Designing an antibody against an OmpR/PhoB-type domain

The target is a bacterial OmpR/PhoB-type domain-containing protein: MAQRGEYVGKLIVLSLDESEKIIYDKIMKIVGESDICVDKTLLKEQEPMRIGELYIQSEQHKVLKRDQEVRLTNIEFRILYVLALHQGSILSKEQIYNFVWNGEYLRDDSNITSHIRRLRKKIEDDPSRPEYIQTVRGVGYRMNMVKKE

The starting antibody Fv, numbered sequentially along each chain, is: VH: DVQLQESGPSLVKPSQTLSLTCSVTGDSVSLYDWSWIRKFPGNRLEYMGYVWLVGLTYYNPSLKSRISITRDTSKNQYYLDLNSVTTEDTATYYCANGGLNYWGQGTLVTVSA VL: DIVLTQSPATLSVTPGNSVSLSCRASQSVDNDLHWYQQKSHESPRLLIKAASTRASGIPSRFSGSGSGTDFTLSINSVETEDFGMYFCQQSYINPHTFGGGTKLEIK

Modelled complex:
């Protein structure tokens, strides 16, 4: 099964220009839906993200809901961004911690649950029945695949 | 055991781009956040921005679109580019990790004709 | 932007005496307030993180307190190597900001 069209332990280098953005986007979508580790150190473009009624202006570190700015703390924005970047995938508390705090800047308050609660109060219409940030009991958290109506 | 060292020009002319390099030893530049901070004459500190380990950058709005922070994992370095400098950009520039508990020694950059 | 106001601007003290330095934020920063020391010709050194937690290797004569908008750095029995600049910094909301500093000098 794994031999057709797959490279295990191989480096693939593609040189894509701006006219080939569609190909780039398809590749990044496929990789984003897998467990493959991606080194994004050469990516300079910070594309905005739209999830349902949320508009994440990545470059500005800014979030709009229904075109109104939602003021987030640095940690709240980082949690939202990481979950959105991995939309549809479950991130454990440990994974969120490692992305958001980077291990070197530790507050004694590393309680992911508290930050998720505060974030939900700001972005969910009903924080007790969240549509965006789902808890996957015993596993972690996931950004839901939310459709805009 | 992380060590940071700034390098680059000490004198830059107005309207040019100020480019600085931070060399990191003792850990990988790809695994953490990395910041630039500057100290103006008169002891005022300004947080300029950072690159987050996931690749997203943050820039202080006071610098508008003049700033760029990038990194090179093969050289274990990260960089500051500040475009269109004026004499008001004269400062000591520091590189630091995201938690600001490891700092370079700082490099004075003077902007003058 | 969150403005951090430090007072006093200059504090003269005889070694052996204790001092307190104040940092007031223009809006709540919860506990995301940090303290740095910078001596002449040196880089800043982290003293206290998250309002009250001493950084690794910092002597116990340094302590931090406060939350929300009012924060204090205390130095019990000031030593001659403690003279220099002290800055507070918040990381609660981007952009991160620093206070204007307090100069601790020998009386």
């Amino acid at each position: 099964m794994a031999q057709r069209g797959e490279y295990v332990g191989k480096l693939i280098v593609l040189s894509l220009d701006e006219s080939e953005k569609i190909i780039y986007d398809k590749i990044m979508k496929i990789v984003g839906e897998s467990d493959i580790c991606v080194d994004k150190t050469l990516l300079k473009e910070q594309e905005p993200m739209r999830i349902g009624e949320l508009y994440i202006q990545s470059e500005q570190h800014k979030v709009l809901k229904r075109d109104q700015e939602v003021r987030l703390t640095n940690i709240e924005f980082r949690i939202l961004y990481v979950l959105a970047l991995h939309q549809g995938s479950i991130l454990s508390k440990e994974q969120i911690y490692n992305f958001v705090w980077n291990g070197e800047y530790l507050r004694d308050d590393s309680n992911i649950t508290s930050h998720i609660r505060r974030l939900r109060k700001k972005i969910e219409d009903d924080p007790s029945r969240p549509e965006y940030i789902q808890t996957v009991r015993g596993v972690g958290y996931r950004m839901n695949m939310v459709k805009k109506e | 055991d992380v060590q940071l060292q700034e390098s680059g020009p000490s004198l830059v002319k107005p309207s040019q781009t100020l480019s600085l390099t931070c060399s990191v030893t003792g850990d990988s530049v790809s695994l953490y956040d990395w910041s630039w901070i500057r100290k103006f004459p008169g002891n005022r500190l300004e947080y300029m921005g950072y690159v987050w380990l996931v690749g997203l950058t943050y820039y202080n709005p006071s610098l508008k679109s003049r700033i760029s922070i990038t990194r090179d994992t093969s050289k274990n370095q990260y960089y500051l580019d500040l475009n269109s400098v004026t004499t008001e950009d004269t400062a000591t520039y520091y590189c630091a990790n995201g938690g600001l508990n490891y700092w370079g020694q700082g490099t004075l950059v003077t902007v003058s004709a | 932007d969150i403005v951090l106001t430090q007072s006093p601007a200059t504090l003269s003290v005889t070694p052996g005496n204790s001092v307190s330095l104040s940092c007031r934020a223009s809006q709540s920063v919860d506990n995301d307030l940090h303290w740095y020391q910078q001596k002449s010709h040196e880089s800043p050194r982290l003293l206290i993180k998250a309002a009250s937690t001493r950084a690794s290797g910092i002597p116990s004569r340094f302590s931090g307190s406060g939350s929300g908008t009012d924060f204090t750095l205390s130095i019990n029995s000031v030593e001659t190597e403690d003279f220099g600049m002290y800055f507070c910094q918040q990381s609660y909301i981007n952009p991160h900001t620093f206070g204007g500093g307090t100069k601790l000098e020998i009386k």

All structures here are computer models of the complex, and the binding outcomes are predicted from them, not measured.

Light Asp32 has no steady contact with the target, and light Ser91 only grazes target Asn74. What would you expect from editing light Asp32 to Tyr and light Ser91 to Asp? Stronger binding is predicted, and this candidate becomes the template, the best design so far, on which further edits are made. The pose shifts, and the tyrosine packs on target Ile75 and hydrogen bonds to Asp108 and His115, while the new aspartate stays peripheral. Tyrosine's longer reach plausibly helps, though neither edit is tested alone.

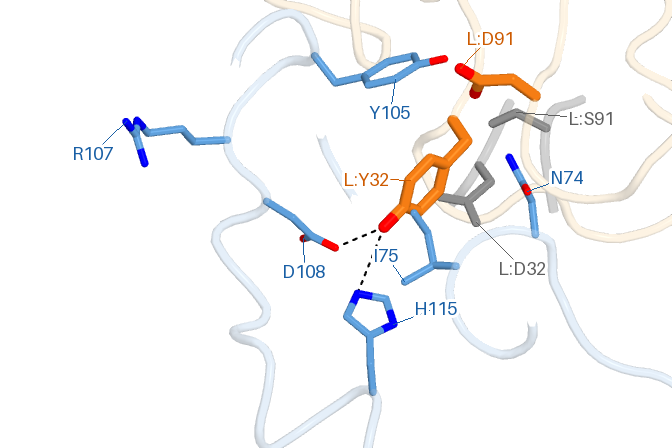
Light Asp32 to Tyr and Ser91 to Asp near target Asn74, Ile75, Asp108 and His115, with old side chains gray, new ones orange and target residues blue. Each close-up shows one of several predicted models, with close polar atoms joined by dashes; only those that persist from model to model count as bonds in the text.

Light Tyr92 rests on target Thr73 and forms a backbone-to-backbone hydrogen bond with Asn74. Which way does affinity move with light Tyr92 to His? The predicted affinity stays about level, so the template stands. Histidine keeps both interactions, probably because a smaller ring still covers the threonine and the bond needs only the backbone.

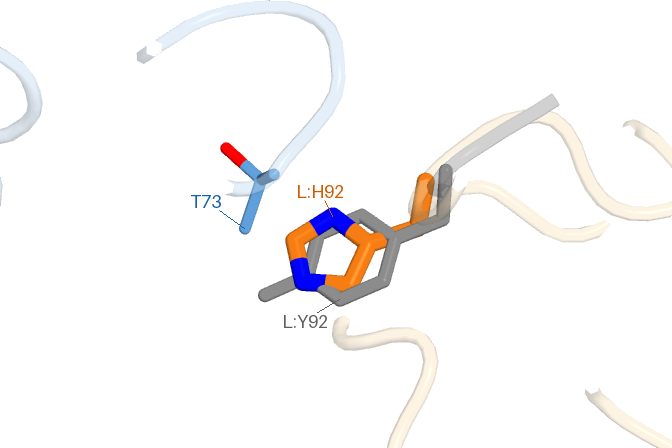
Light Tyr92 to His beside target Thr73.

Heavy Trp52 packs against target Arg78, Tyr81, Val82 and Phe99, and hydrogen bonds to the Phe99 backbone. Is the antibody a worse binder after heavy Trp52 to Phe? Yes, it is predicted to be far worse, and the edit is dropped. No reliable pose emerges, so the new contacts are unknown. Phenylalanine is smaller and lacks the indole NH, so it may neither fill this largely hydrophobic site nor supply the bond.

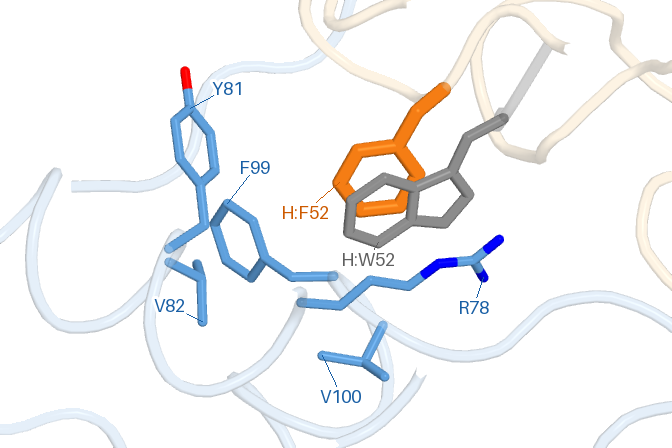
Heavy Trp52 to Phe among target Arg78, Tyr81, Val82 and Phe99.

Light Ala50 touches target Leu106. Is binding preserved with light Ala50 to Ile? Yes, it is essentially preserved in the model, and the template keeps alanine. Isoleucine packs on target Arg107 instead, apparently trading one loop contact for another.

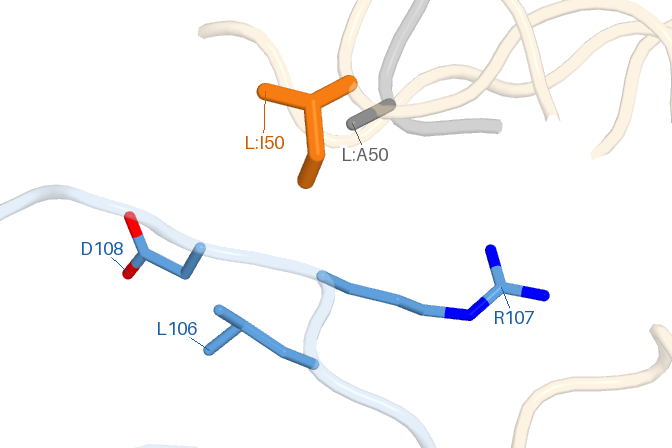
Light Ala50 to Ile near target Leu106 and Arg107.

Heavy Leu53 lies on target Asn102, while heavy Leu56 contacts target Gln46, Ser58, His61, Phe77 and Tyr81. What should we expect from heavy Leu53 to Thr together with heavy Leu56 to Gln? Expect weaker binding, by prediction; neither edit is kept. Threonine hydrogen bonds to the target's Phe99 backbone and glutamine to Tyr81, but glutamine packs only on Ser58 and Tyr81. Heavy Trp52 also loses its bond to target Phe99, and heavy Asp33 its bond to Asn102. The new polar contacts seem not to repay these losses, though the blame cannot be divided.

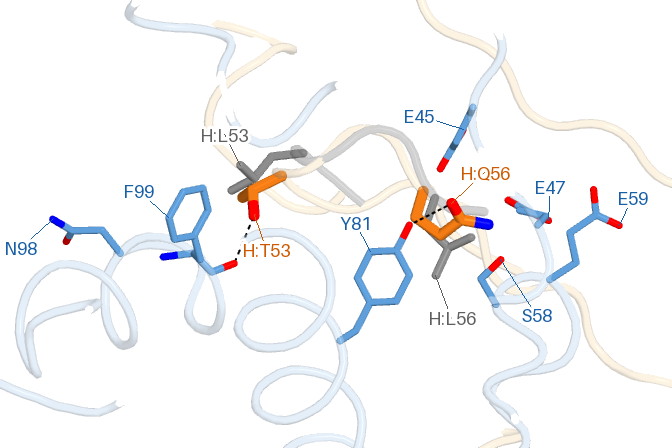
Heavy Leu53 to Thr and Leu56 to Gln near target Ser58, Tyr81 and Phe99.

Heavy Tyr50 leans on target His61 and Arg78. In which direction does heavy Tyr50 to Leu take affinity? Neither, as modelled, and the template is unchanged. The pose shifts and leucine merely brushes target Arg78 and Glu104, suggesting that the ring's packing is dispensable.

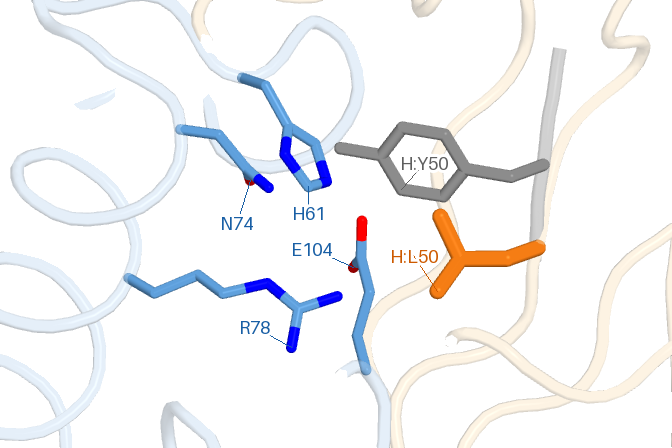
Heavy Tyr50 to Leu near target His61, Arg78 and Glu104.

Light Ile93 makes only glancing contact with target Thr73 and Asn74. Does light Ile93 to Tyr make a worse binder than the template? No, it is predicted to bind better, and this candidate is the new template. The tyrosine lies along target Arg71, Leu72 and Thr73, a loop that its broad ring probably covers better than isoleucine can. Hydrogen bonds also appear between light Gln27 and target Arg71, and between the heavy Gly98 backbone and target Glu104.

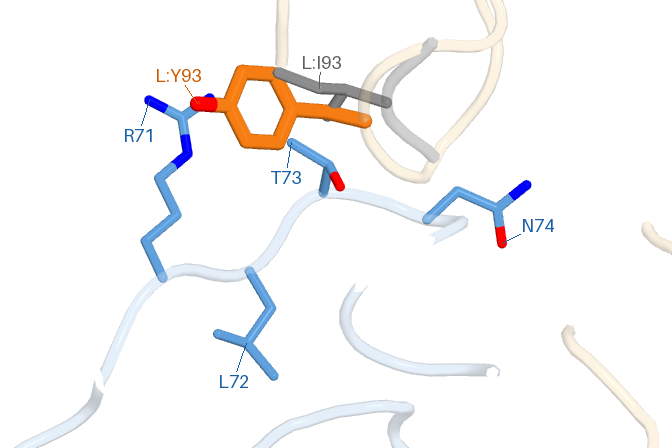
Light Ile93 to Tyr beside target Arg71, Leu72, Thr73 and Asn74.

Heavy Tyr32 sits against target Asn102 and Glu104, and heavy Val54 against target Phe99. Does binding survive heavy Tyr32 to Arg plus heavy Val54 to Ile? It is predicted to improve, and both edits enter the template. Arginine packs on target Gly103, and isoleucine reaches Tyr81 as well as Phe99. A larger aliphatic group may suit those aromatic rings, and a positive charge may suit nearby Glu104, although no salt bridge forms. Either edit could be responsible.

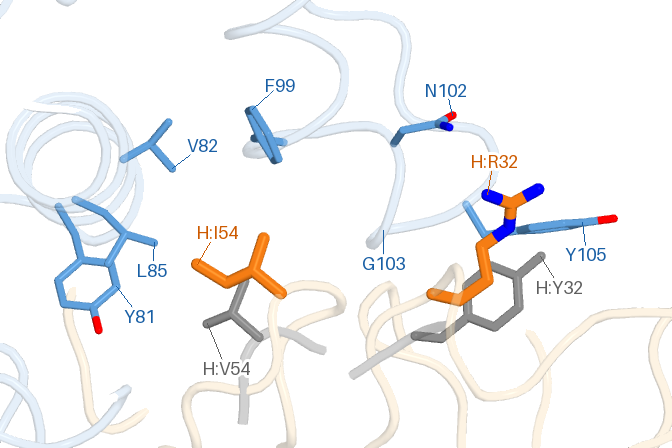
Heavy Tyr32 to Arg and Val54 to Ile near target Tyr81, Phe99, Asn102 and Gly103.

Heavy Asp33 forms a salt bridge with target Arg78 and packs and backbone-bonds with Gly103, though it sits near the like-charged Glu104. Light Tyr92 still holds target Thr73 and Asn74. What would you expect of heavy Asp33 to Gly with light Tyr92 to Arg? Weaker binding is the prediction, so both are set aside. Arginine retains the tyrosine's contacts, while glycine gives up the salt bridge and bonds to target Glu104 through its backbone. The lost charge pair is the likelier cause, but it is not isolated.

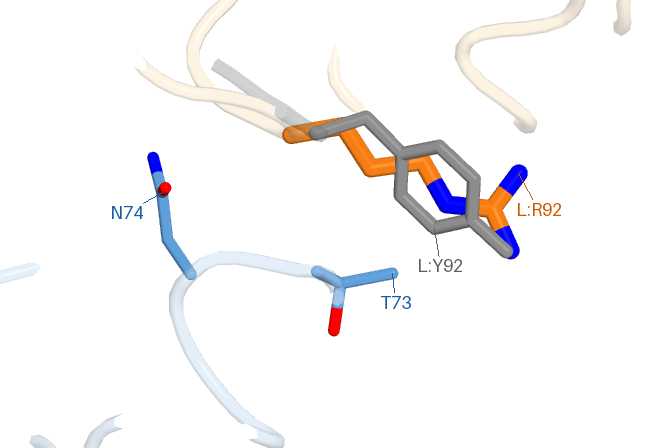
Light Tyr92 to Arg beside target Thr73 and Asn74.

Heavy Leu56 now packs on target Gln46, Ser58, His61 and Tyr81, while light Tyr32 packs on target Ile75 and hydrogen bonds to Asp109. Where does affinity go with heavy Leu56 to Ala and light Tyr32 to Arg? Downward, in the model, and the template stays. The pose shifts, alanine reaches only target Tyr81, and arginine just skims Leu106 and Arg107. Both positions lose packing, so either or both may explain the drop.

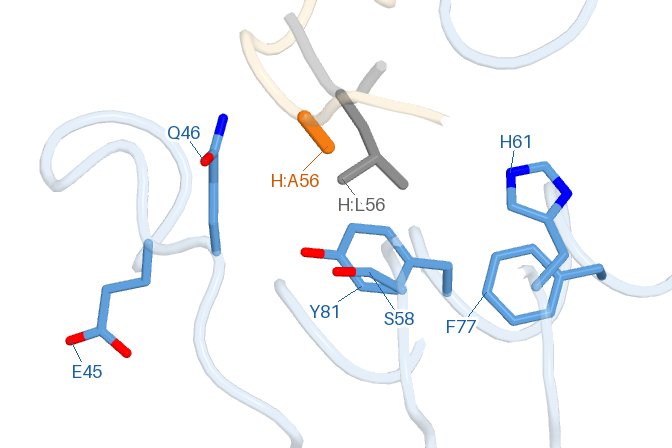
Heavy Leu56 to Ala near target Gln46, Ser58, His61 and Tyr81.

With heavy Leu56 in that same niche in the template, is the antibody a worse binder after heavy Leu56 to Phe alone? Yes, its predicted binding is weaker, and leucine remains. The ring contacts target Glu45, Gln46, Tyr81 and Leu85 but leaves Ser58 and His61, and heavy Tyr50 loses its hold on His61 too. The site seems to need leucine's shape as well as its hydrophobicity.

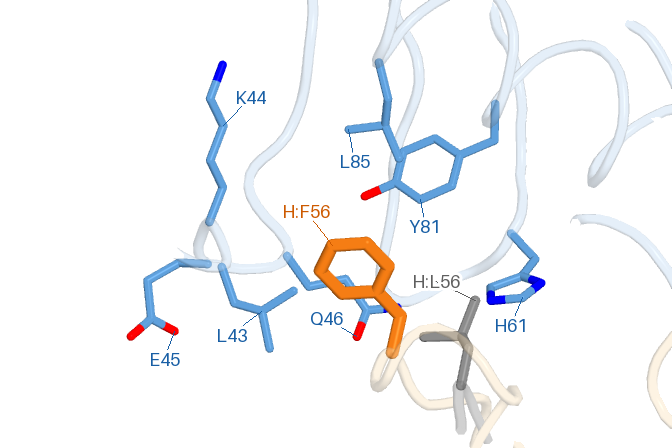
Heavy Leu56 to Phe near target Glu45, Gln46, His61, Tyr81 and Leu85.

Heavy Tyr50 now packs on and hydrogen bonds to target His61, and light Tyr92 meets target Thr73 and Asn74 as before. Is binding preserved when heavy Tyr50 to Leu and light Tyr92 to His are combined? Yes, the prediction hardly changes, and the template keeps both tyrosines. Leucine scarcely reaches target Arg78, histidine retains the old contacts, and heavy Arg32 gains a salt bridge to target Glu104. Neither tyrosine appears essential, as the single edits suggested.

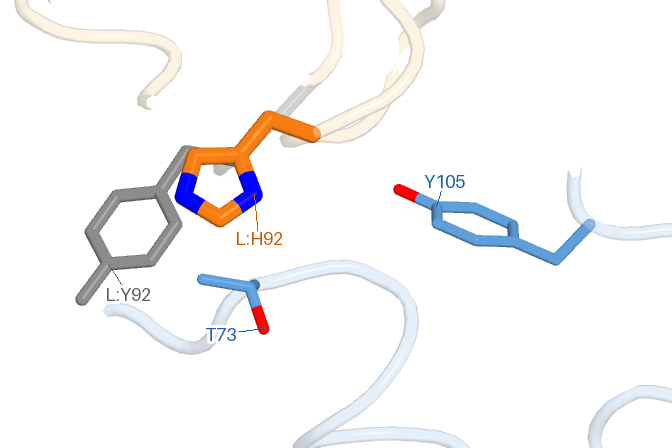
Light Tyr92 to His with target Thr73 and Tyr105.

Heavy Asn101 only brushes target Tyr105, whereas light Tyr93 covers target Arg71, Leu72 and Thr73. What do you expect from heavy Asn101 to Asp with light Tyr93 to Ser? Expect a weaker predicted binder; neither edit is carried forward. The aspartate sits near the negative target Glu104, serine barely reaches Leu72 and Asn74, and light Gln27 loses its bond to target Arg71. Repulsion and lost packing are both plausible causes.

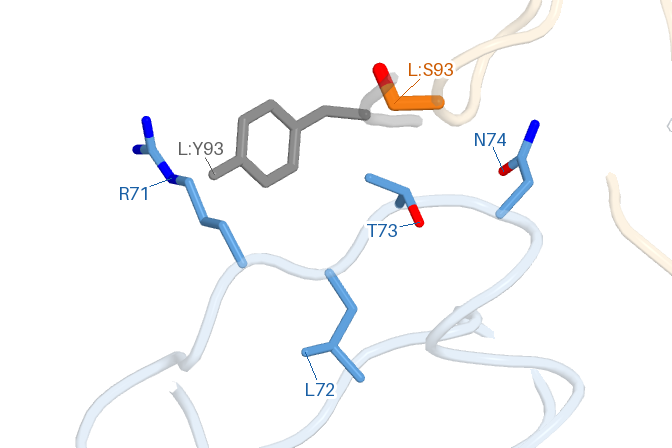
Light Tyr93 to Ser near target Arg71, Leu72, Thr73 and Asn74.

Heavy Leu53 currently touches target Gly103. Which way does heavy Leu53 to Met move affinity? The computed affinity stays put, as does the template. Methionine packs on target Phe99 and Asn102, and light Asp30 and Asn31 pick up target Arg107, while heavy Arg32 leaves Gly103. The contacts do not explain why these additions bring no gain.

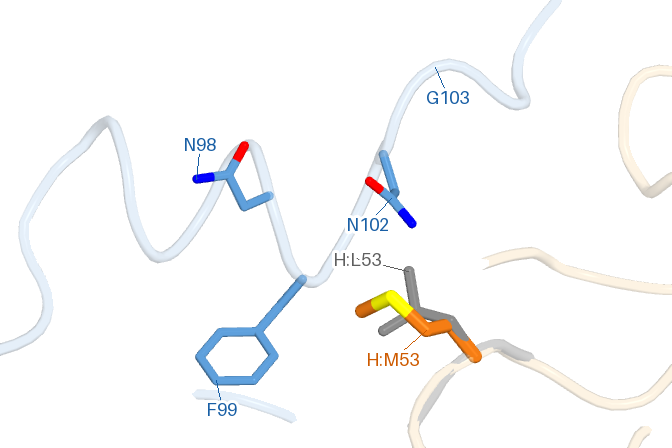
Heavy Leu53 to Met near target Phe99, Asn102 and Gly103.

Light Tyr93 still spans target Arg71 to Thr73 in the template. Does light Tyr93 to Ser, on its own, make a worse binder? Yes, the model has it binding less well, and tyrosine stays. Serine only grazes target Asn74, and the bond from light Gln27 to target Arg71 disappears again. This edit is enough for a predicted loss, probably by uncovering the loop, so the earlier pairing tells us little about heavy Asp101.

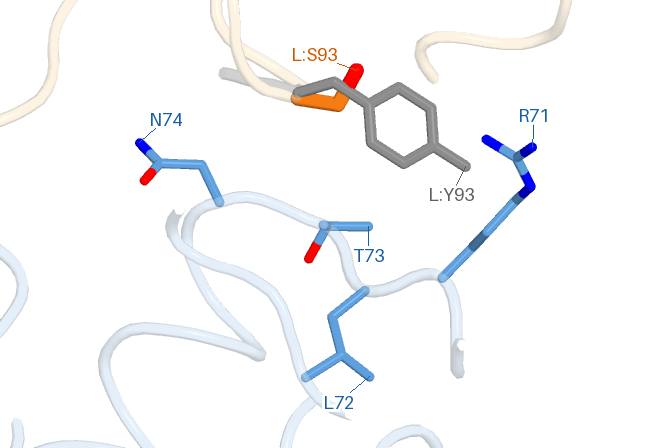
Light Tyr93 to Ser alongside target Arg71, Leu72, Thr73 and Asn74.

Heavy Leu53 again starts against target Gly103. Is binding preserved with heavy Leu53 to Ser? Yes, predicted binding is about the same, and the edit is not adopted. Serine hardly touches target Phe99 and Asn102, so this position seems to contribute little. That hints that glutamine at heavy 56 was the costlier partner of the earlier threonine edit.

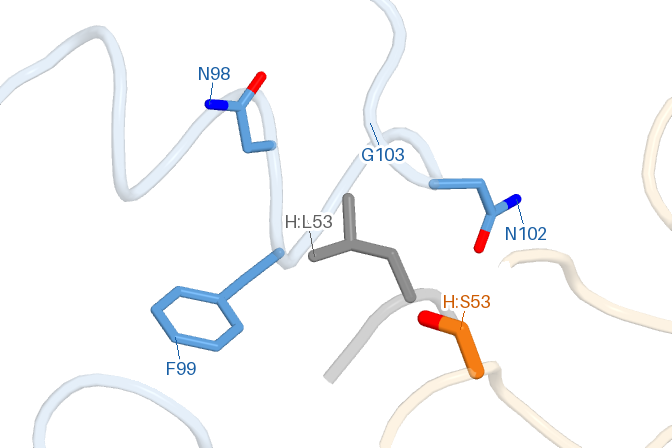
Heavy Leu53 to Ser near target Phe99, Asn102 and Gly103.

The best design overall carries light Asp32 to Tyr, Ser91 to Asp and Ile93 to Tyr, with heavy Tyr32 to Arg and Val54 to Ile. Its modelled interface is confident, and it is predicted to bind far better than the start.

Its sequence is: VH: DVQLQESGPSLVKPSQTLSLTCSVTGDSVSLRDWSWIRKFPGNRLEYMGYVWLIGLTYYNPSLKSRISITRDTSKNQYYLDLNSVTTEDTATYYCANGGLNYWGQGTLVTVSA VL: DIVLTQSPATLSVTPGNSVSLSCRASQSVDNYLHWYQQKSHESPRLLIKAASTRASGIPSRFSGSGSGTDFTLSINSVETEDFGMYFCQQDYYNPHTFGGGTKLEIK

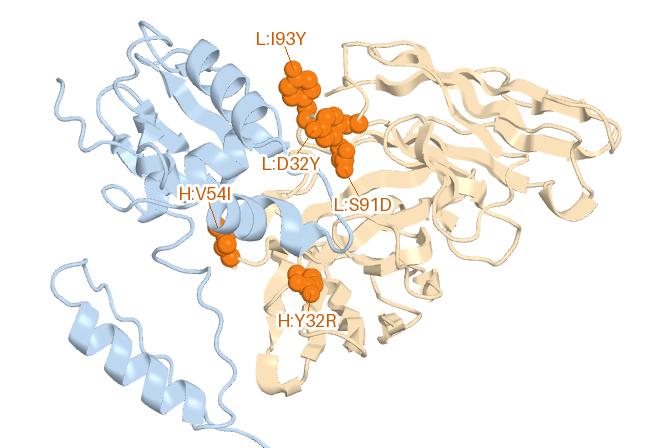
The whole final complex, with the target pale blue, the binder pale orange and the side chains that differ from the start as orange spheres.

The predictions favor a well-fitted hydrophobic core on the target's helices: tryptophan at heavy 52 against target Arg78, Tyr81, Val82 and Phe99, and leucine at heavy 56 between target His61 and Tyr81. They also favor a broad ring, tyrosine, at light 93 along target Arg71 to Thr73.

With evidence only from paired edits, they favor aspartate at heavy 33 for target Arg78, tyrosine at light 32 for target Ile75 and its polar neighbors, and isoleucine at heavy 54 alongside arginine at heavy 32. Heavy 50 and 53 and light 50 and 92 tolerate some substitutions, with light 92 keeping its backbone bond to target Asn74 throughout.

The predictions argue against shrinking heavy 52 or light 93, against phenylalanine at heavy 56 and, less certainly, against a small or polar residue there or the loss of the salt bridge to target Arg78.